# Varying a minibinder against GldD

The target was the gliding motility-associated lipoprotein GldD, from Flavobacteriales.

Target sequence: MFKKLAVILLAFSALACSEEAKPKPKGELRLEYPQPHYQAFTNPCAYTFEYSDFAAIADAKQACWYNLRYPKMKANVFITYFQVKNDFDAHVKEVEKMVYGHTIKASAIETKSFSYPEKKVYGNVYELKGESASNIQIFITDSTRHFVTANLYFNTRPKPDSLAPAVDYIKKDLLHMIDTFQWK

Starting binder: QEDDDDEEERARLKFALKLLKQMIIRFEEFFEEGDGDFTEDNIEFYEYYKREYPKIYKEYKAYQ

Structure prediction before any mutation:
């Protein structure tokens, strides 16, 4: 019984890997950037996540703050850590004030909440649309002790049509970062 | 009771100052790395943070 189940599981895993390797006609053939290979971020800090090998992590001036750099797209993700005490709602309000301070140039801000209670990973993704270059702003918290922000900025003004693939590519990586995020 | 509300508001303002300051510092580092090639949007974000910091700082000091 177990041997038959193990063989079936191995066969399904092999087929899944094979199918993921096969090119899809439209989406994969149109990608301007390579498929990412994700790797774990090793650090001494209270959090970890996976990031693309197309990006590079650099230290910032403060411990446990990082830059996730995408030099070929002239983009950077500012990763910032705060240790917090109580007042989670107040912290979220201040983050939102900073996000909504960008509305002068944005035509819309799309907000998506995420909640992984088993890992105590909660937060919001804010996507700024329009002439504001489609920047992405993220906060991640356990609602008690840890507060992380991740903020995407381009060092060149994207025209929406010409840089949409770059924005979509990095957005996929950031959603993967959230999905793999863990407190240590 | 009013003391507790003042302490909460002071803590909120202190966190807002930390957020603003980190964004100012991170943008200045980002501008140095980009050889001064900034978008109009990035300049406006940076100037927004620079304008907000002294306003929040003044409000924060009123609770000390």
């Amino acid at each position: 019984m177990f041997k038959k189940l193990a063989v079936i599981l191995l066969a399904f895993s092999a087929l899944a890997c094979s199918e993921e390797a096969k090119p899809k006609p439209k989406g994969e053939l149109r990608l301007e950037y390579p498929q990412p290979h994700y790797q774990a971020f090793t650090n001494p800090c209270a959090y970890t996540f996976e990031y693309s090998d197309f990006a590079a992590i650099a230290d910032a001036k403060q411990a446990c703050w990082y830059n996730l750099r995408y030099p070929k797209m002239k983009a950077n993700v500012f990763i910032t850590y705060f240790q917090v005490k109580n007042d989670f709602d107040a912290h979220v309000k201040e983050v939102e004030k900073m996000v909504y301070g960008h509305t002068i140039k944005a035509s819309a801000i799309e907000t998506k909440s995420f909640s992984y209670p088993e890992k105590k990973v909660y937060g919001n993704v804010y996507e700024l649309k329009g002439e504001s270059a489609s920047n992405i702003q993220i906060f991640i918290t356990d609602s008690t002790r840890h507060f992380v922000t991740a903020n995407l900025y381009f060092n060149t003004r994207p025209k929406p049509d010409s840089l949409a693939p770059a924005v979509d590519y990095i957005k996929k990586d950031l959603l993967h970062m959230i999905d793999t995020f863990q407190w240590k | 009771q009013e003391d507790d509300d003042d302490e909460e508001e002071r803590a909120r303002l202190k966190f807002a100052l930390k957020l603003l300051k980190q964004m100012i510092i991170r943008f200045e580092e980002f501008f140095e790395e980009g050889d001064g090639d900034f978008t109009e949007d990035n300049i406006e974000f940076y100037e927004y943070y620079k304008r907000e910091y002294p306003k929040i700082y003044k409000e924060y000091k009123a609770y000390q």

Each effect came from comparing predicted interfaces, so structures and outcomes alike were computed, not measured.

## 1. K18M

The change K18M, in the binder's first helix, was predicted to boost binding. Lys18 had rested against the target's Phe82, and methionine did the same. An uncharged, flexible side chain probably suited that aromatic neighbour better than a charged one. Although a salt bridge from binder Asp37 to target Lys74 disappeared, this variant became the incumbent, the design to beat.

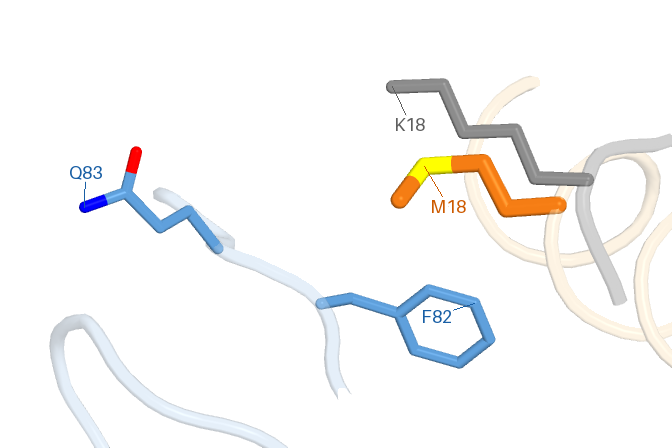
K18M beside target Phe82 and Gln83, with the old side chain gray, the new one orange and target residues blue. Only one of the repeated predictions is pictured each time, with dashes for its possible hydrogen bonds; the description keeps to bonds found in a majority of the models.

## 2. F15W and T39S

Together, F15W and T39S were predicted to diminish binding. In the first helix, Phe15 had packed against the target's Val84, His91, Glu94 and Phe147. The larger tryptophan reached Ala90 and hydrogen-bonded to Asp87, but left Phe147. In the binder's loop, Thr39 had lain against target Asn155, Thr156 and Arg157, whereas serine only grazed that region. Binder Gln22 and Arg26 also lost their hydrogen bonds to target Thr80. Either change could have been responsible, and neither was kept.

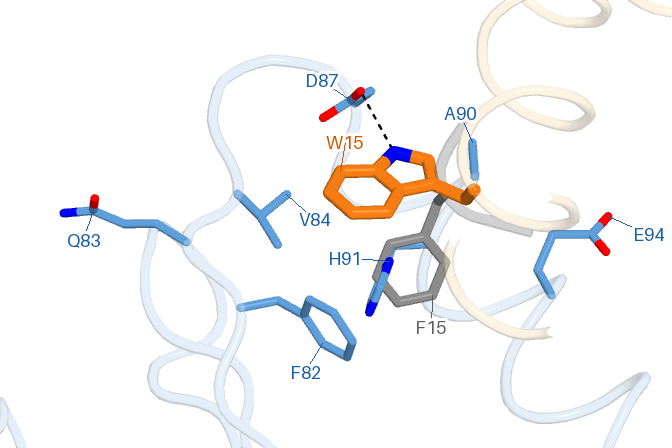
F15W with target Val84, Asp87, Ala90, His91 and Glu94.

## 3. F15M and E44L

Predicted binding also diminished when F15M was paired with E44L. Met15 retained the target's His91 and Phe147, but traded Val84 and Glu94 for Phe82. In the second helix, Glu44 had formed a salt bridge with target Lys105, which leucine could only lean against. Another bridge, from binder Glu40 to target Arg157, vanished too. This variant could not separate the loss of a ring from the loss of a charge, and the incumbent stayed.

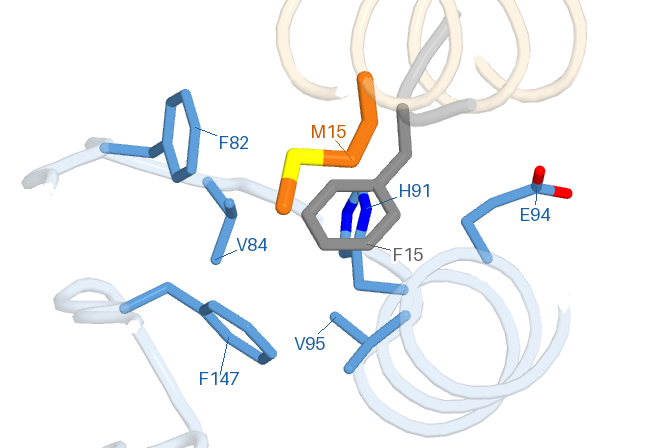
F15M among target Phe82, Val84, His91, Glu94 and Phe147.

## 4. M23H

Introducing M23H in the first helix was predicted to diminish binding. Met23 had nestled among the target's Phe78, Met98 and Tyr153, while histidine touched only Met98. Binder Arg26 also lost its hydrogen bond to target Thr80. A rigid, polar ring was probably a poor filler for this largely hydrophobic patch, so methionine remained.

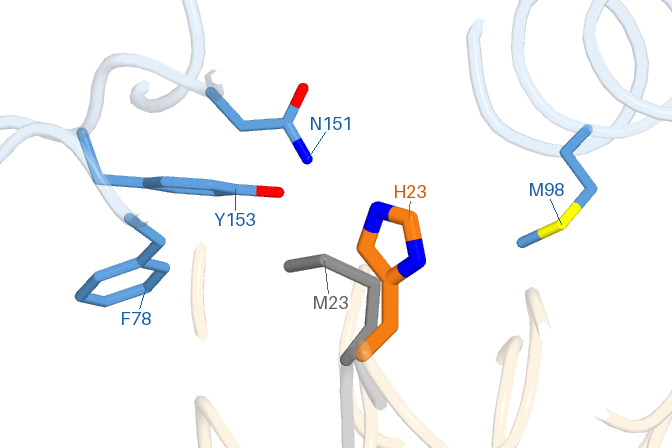
M23H facing target Phe78, Met98 and Tyr153.

## 5. R26N and F27I

The adjacent first-helix changes R26N and F27I were predicted to diminish binding sharply. Arg26 had packed against the target's Trp65 and Phe78 while hydrogen-bonding to Asn67, Thr80 and the backbone of Tyr66 and Ile79. Phe27 had met target Phe78 and Tyr153. The variant could not be placed reliably on the target, so its contacts were unknown. Shortening the arginine and removing the ring were both plausible causes, and both changes were discarded.

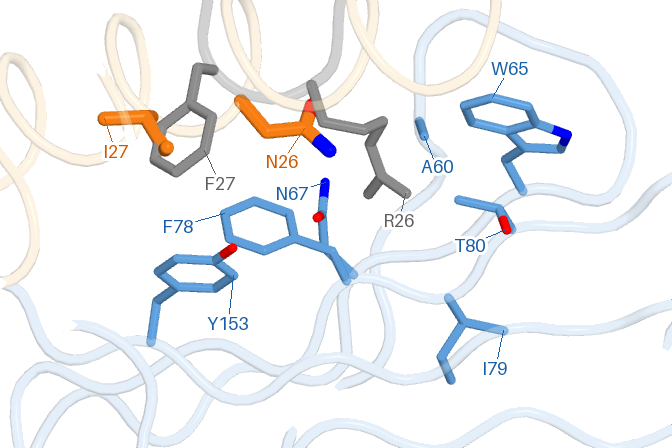
R26N and F27I with target Trp65, Asn67, Phe78, Thr80 and Tyr153.

## 6. R26H

On its own, R26H greatly diminished predicted binding. Histidine kept the contact with target Phe78, but lost Trp65 and all of arginine's hydrogen bonds. Binder Gln22 also stopped bonding to target Thr80. Histidine apparently lacked the reach and the spread of hydrogen-bond donors needed to engage these target strands, and Arg26 stayed.

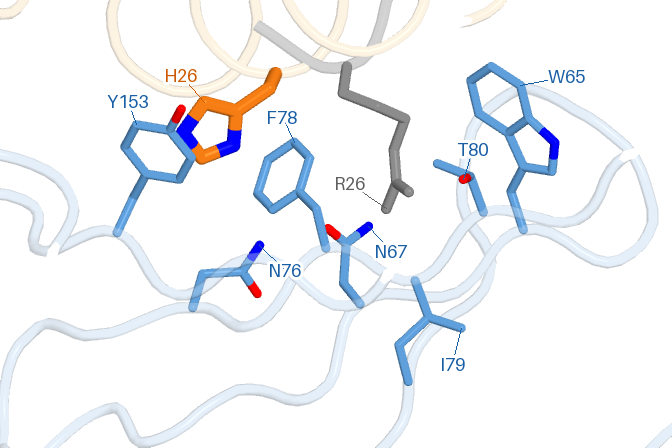
R26H near target Trp65, Asn67, Phe78, Ile79 and Thr80.

## 7. Q22V

With Q22V, in the first helix, predicted binding was essentially unchanged. Gln22 had touched the target's Trp65, Thr80 and Phe82 and hydrogen-bonded to Thr80. Valine gave up that bond and Phe82 but still packed against Trp65 and Thr80, while binder Met23 gained contact with target Asn151. The hydrogen bond thus seemed dispensable when a nonpolar side chain took its place. With no gain, the incumbent kept glutamine.

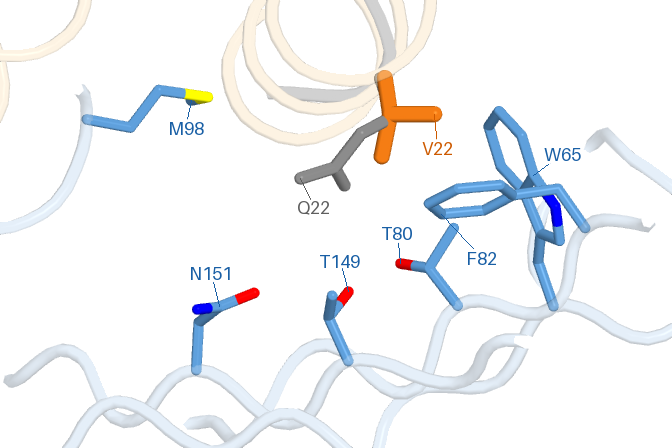
Q22V beside target Trp65, Thr80 and Phe82.

## 8. R26G

A steep drop in predicted binding followed R26G. With no side chain, glycine merely brushed target Phe78, and arginine's hydrogen bonds were gone. New contacts elsewhere, including a bond from binder Glu29 to target Asn67, did not compensate. Glycine may also have loosened the helix, but the similar result with histidine pointed to the missing arginine. The change was dropped.

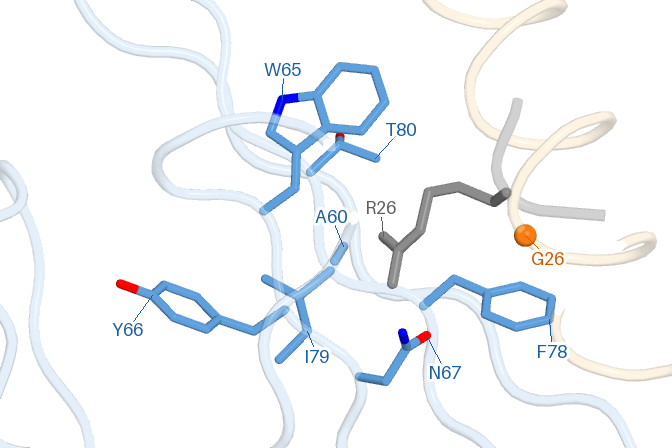
R26G opposite target Trp65, Tyr66, Asn67, Phe78, Ile79 and Thr80.

## 9. F15Y and E33Q

Combining F15Y with E33Q, both in the first helix, was predicted to diminish binding. Of phenylalanine's target partners, Tyr15 retained only His91, perhaps because its hydroxyl was hard to accommodate near Val84 and Phe147. Glu33 had made a salt bridge with target Arg69, which neutral glutamine reduced to a hydrogen bond. Either loss might have mattered, and the incumbent stood.

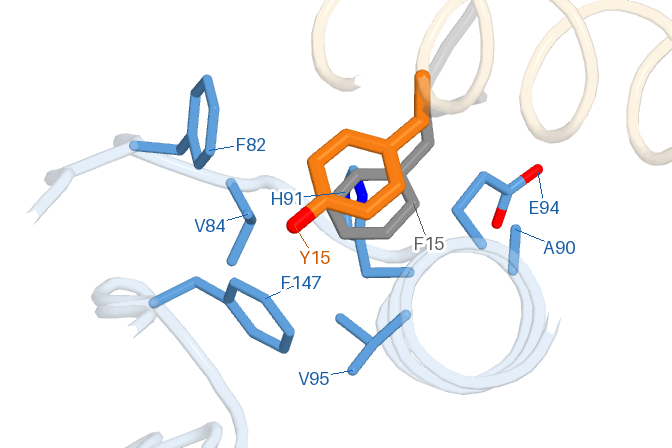
F15Y with target Val84, His91, Glu94 and Phe147.

## 10. Q22D

The change Q22D was predicted to diminish binding by a wide margin. Aspartate held on to target Trp65 but lost Thr80 and Phe82. Along the same helix, binder Phe15, Leu19 and Ile25 parted from target Phe147, Glu94 and Trp65, respectively. Since valine had been tolerated, the missing hydrogen bond was an unlikely explanation. More probably, a short, charged side chain was costly to bury beside aromatic rings. Gln22 was retained.

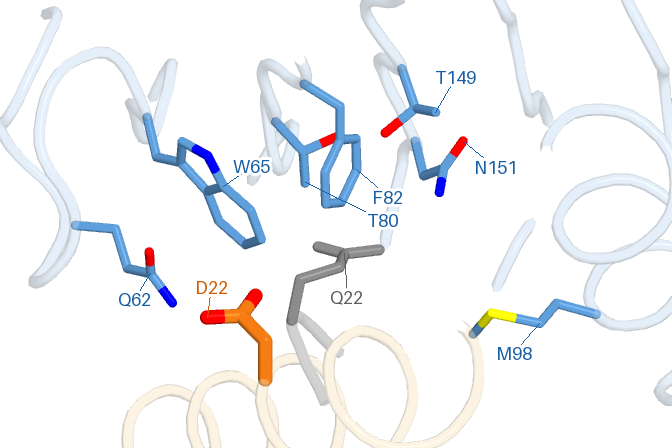
Q22D near target Trp65, Thr80 and Phe82.

## 11. E44Y

Predicted binding held steady with E44Y. Tyrosine replaced the salt bridge to target Lys105 with packing against the same residue. Either the bridge had contributed little or the ring made up for it. The incumbent kept Glu44.

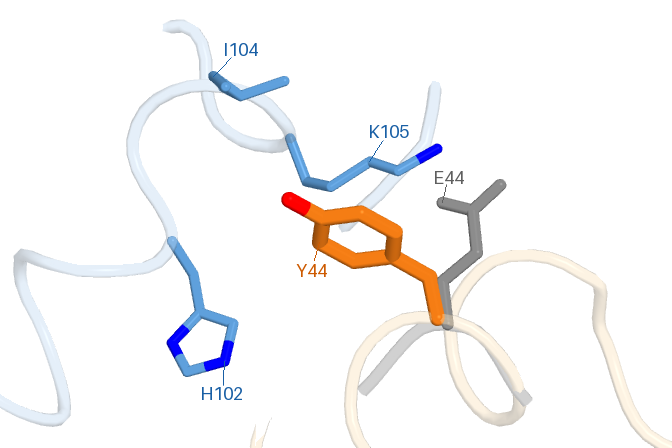
E44Y beside target Lys105, with His102 and Ile104.

## 12. F15M

Made alone, F15M was predicted to diminish binding. Methionine touched the target's Val84, His91 and Phe147 but lost Glu94, and probably filled the site less fully than a flat ring. This change could therefore have accounted for the decline in variant 3, although E44L was never tested separately. Phe15 stayed.

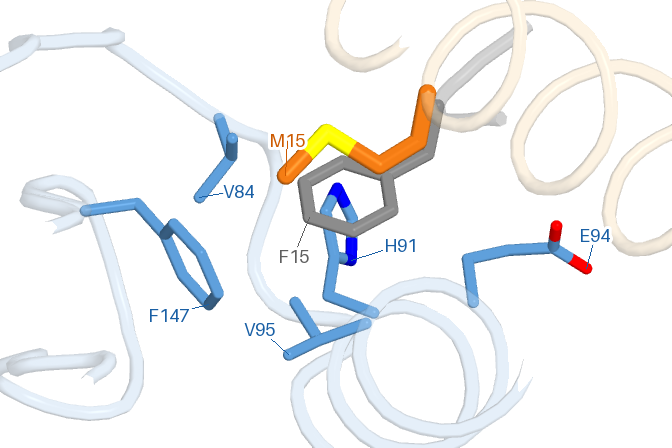
F15M among target Val84, His91, Glu94 and Phe147.

## 13. G34L and D41E

Jointly, G34L and D41E were predicted to boost binding. Gly34, at the end of the first helix, had made no consistent target contact, whereas leucine packed against target Asn155. In the second helix, Asp41 had touched target Ser132 and formed salt bridges with Lys105 and Arg157. The longer glutamate lay against Pro158 instead. Binder Thr39 gained a backbone hydrogen bond to target Asn155, while binder Glu40 lost its bridge to Arg157.

A closer fit to this target loop, or a steadier helix without glycine, may have outweighed the lost charge pairs. Neither change could be credited alone, and both entered the new incumbent.

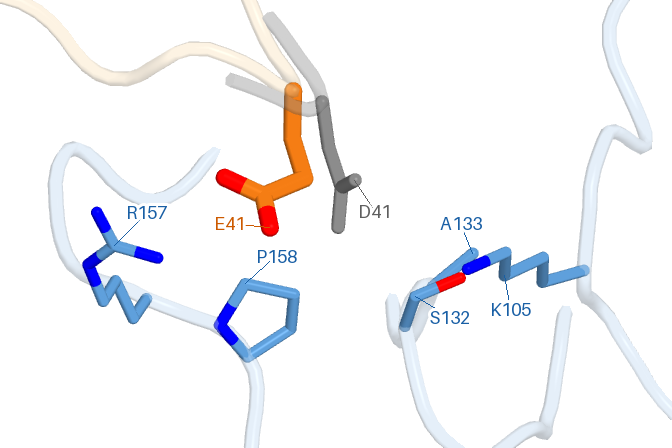
D41E with target Lys105, Ser132, Arg157 and Pro158.

## 14. Q22V

In the new incumbent, Q22V again left predicted binding about level. Valine lost glutamine's hydrogen bond to target Thr80, kept the packing against Trp65 and Thr80, and this time added Phe82. Binder Leu20 slipped away from target Met98. Nonpolar packing once more appeared an adequate substitute, but the change was not adopted.

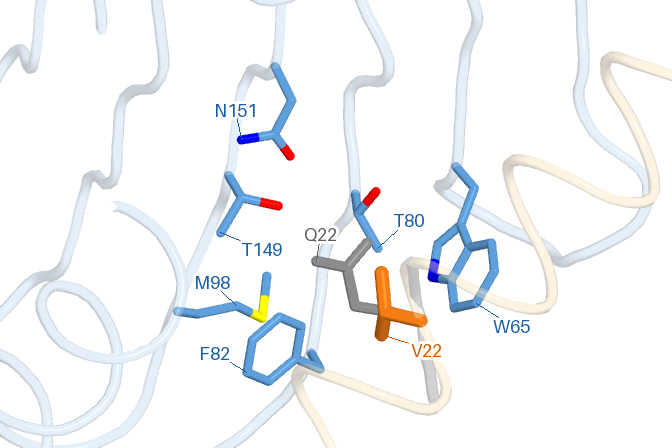
Q22V with target Trp65, Thr80, Phe82 and Met98.

## 15. N42D and Y48F

The second-helix pair N42D and Y48F diminished predicted binding. Asn42 had hydrogen-bonded to the target's Asn155 and the backbone of Phe154, but aspartate, lacking the amide donor, made only glancing contact with them. Binder Thr39 also lost its backbone bond to Asn155. Phe48 packed against target Gly101 and His102, just as tyrosine had. The contacts made N42D the likelier cause, though it was not isolated, and neither change was kept.

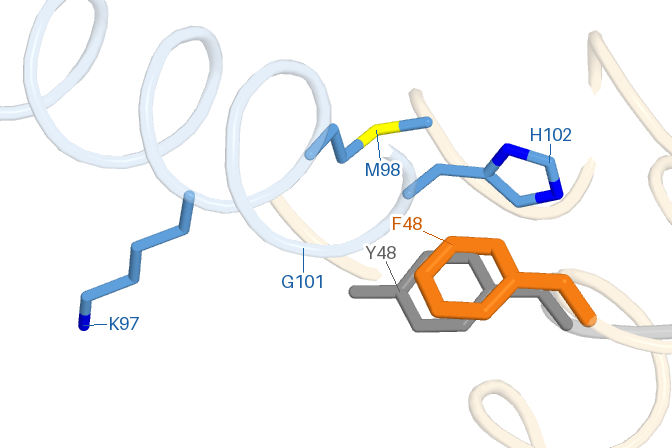
Y48F beside target Gly101 and His102.

## 16. F30W

Enlarging a first-helix ring through F30W was predicted to boost binding. Tryptophan preserved phenylalanine's contacts with the target's Asn76, Phe78 and Asn155, and added Tyr153. Binder Thr39 gained a further hydrogen bond to Asn155, while binder Leu20 lost touch with target Met98. The broader ring probably covered this partly aromatic surface more completely, and the variant became the incumbent.

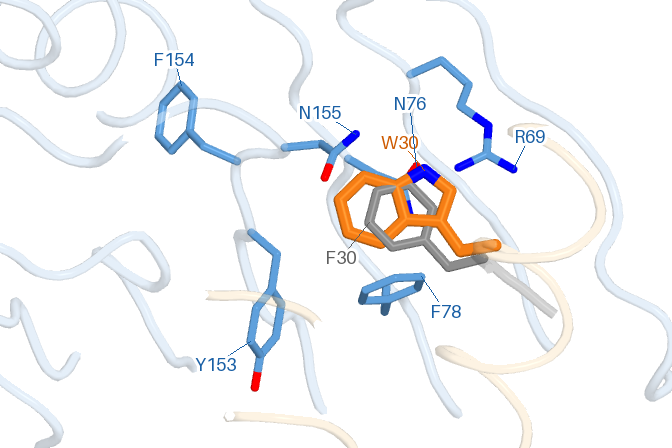
F30W against target Asn76, Phe78, Tyr153 and Asn155.

## What GldD wants from a binder

The best design carried K18M, F30W, G34L and D41E. Its interface was modelled with confidence, and its predicted binding far exceeded that of the starting binder.

Final binder: QEDDDDEEERARLKFALMLLKQMIIRFEEWFEELDGDFTEENIEFYEYYKREYPKIYKEYKAYQ

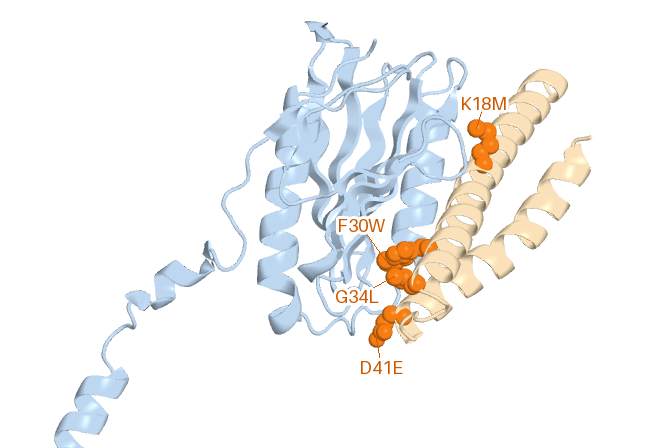
The final complex, with the target pale blue, the binder pale orange and the changed side chains as orange spheres.

The predictions favored a first helix anchored by Arg26, whose long side chain hydrogen-bonded to the target's Asn67, Thr80 and nearby backbone. Around it they favored hydrophobic side chains matched to their sites: Phe15 against target His91 and Phe147, Met18 against Phe82, Met23 among Phe78, Met98 and Tyr153, and Trp30 across Phe78 and Tyr153. Binder Leu19, Phe45 and Tyr49 extended this packing but were never varied.

At the target loop from Asn155 to Pro158, the predictions favored binder Leu34 and Glu41 as a pair and, more tentatively, the hydrogen bonds of Thr39 and Asn42. Binder position 22 accepted glutamine or valine, and position 44 glutamate or tyrosine, so not every polar contact needed preserving. The predictions argued most strongly against replacing Arg26 or putting aspartate at 22, and also against histidine at 23 or methionine at 15. Tryptophan and tyrosine at 15 fared poorly too, though each was tried only alongside another change.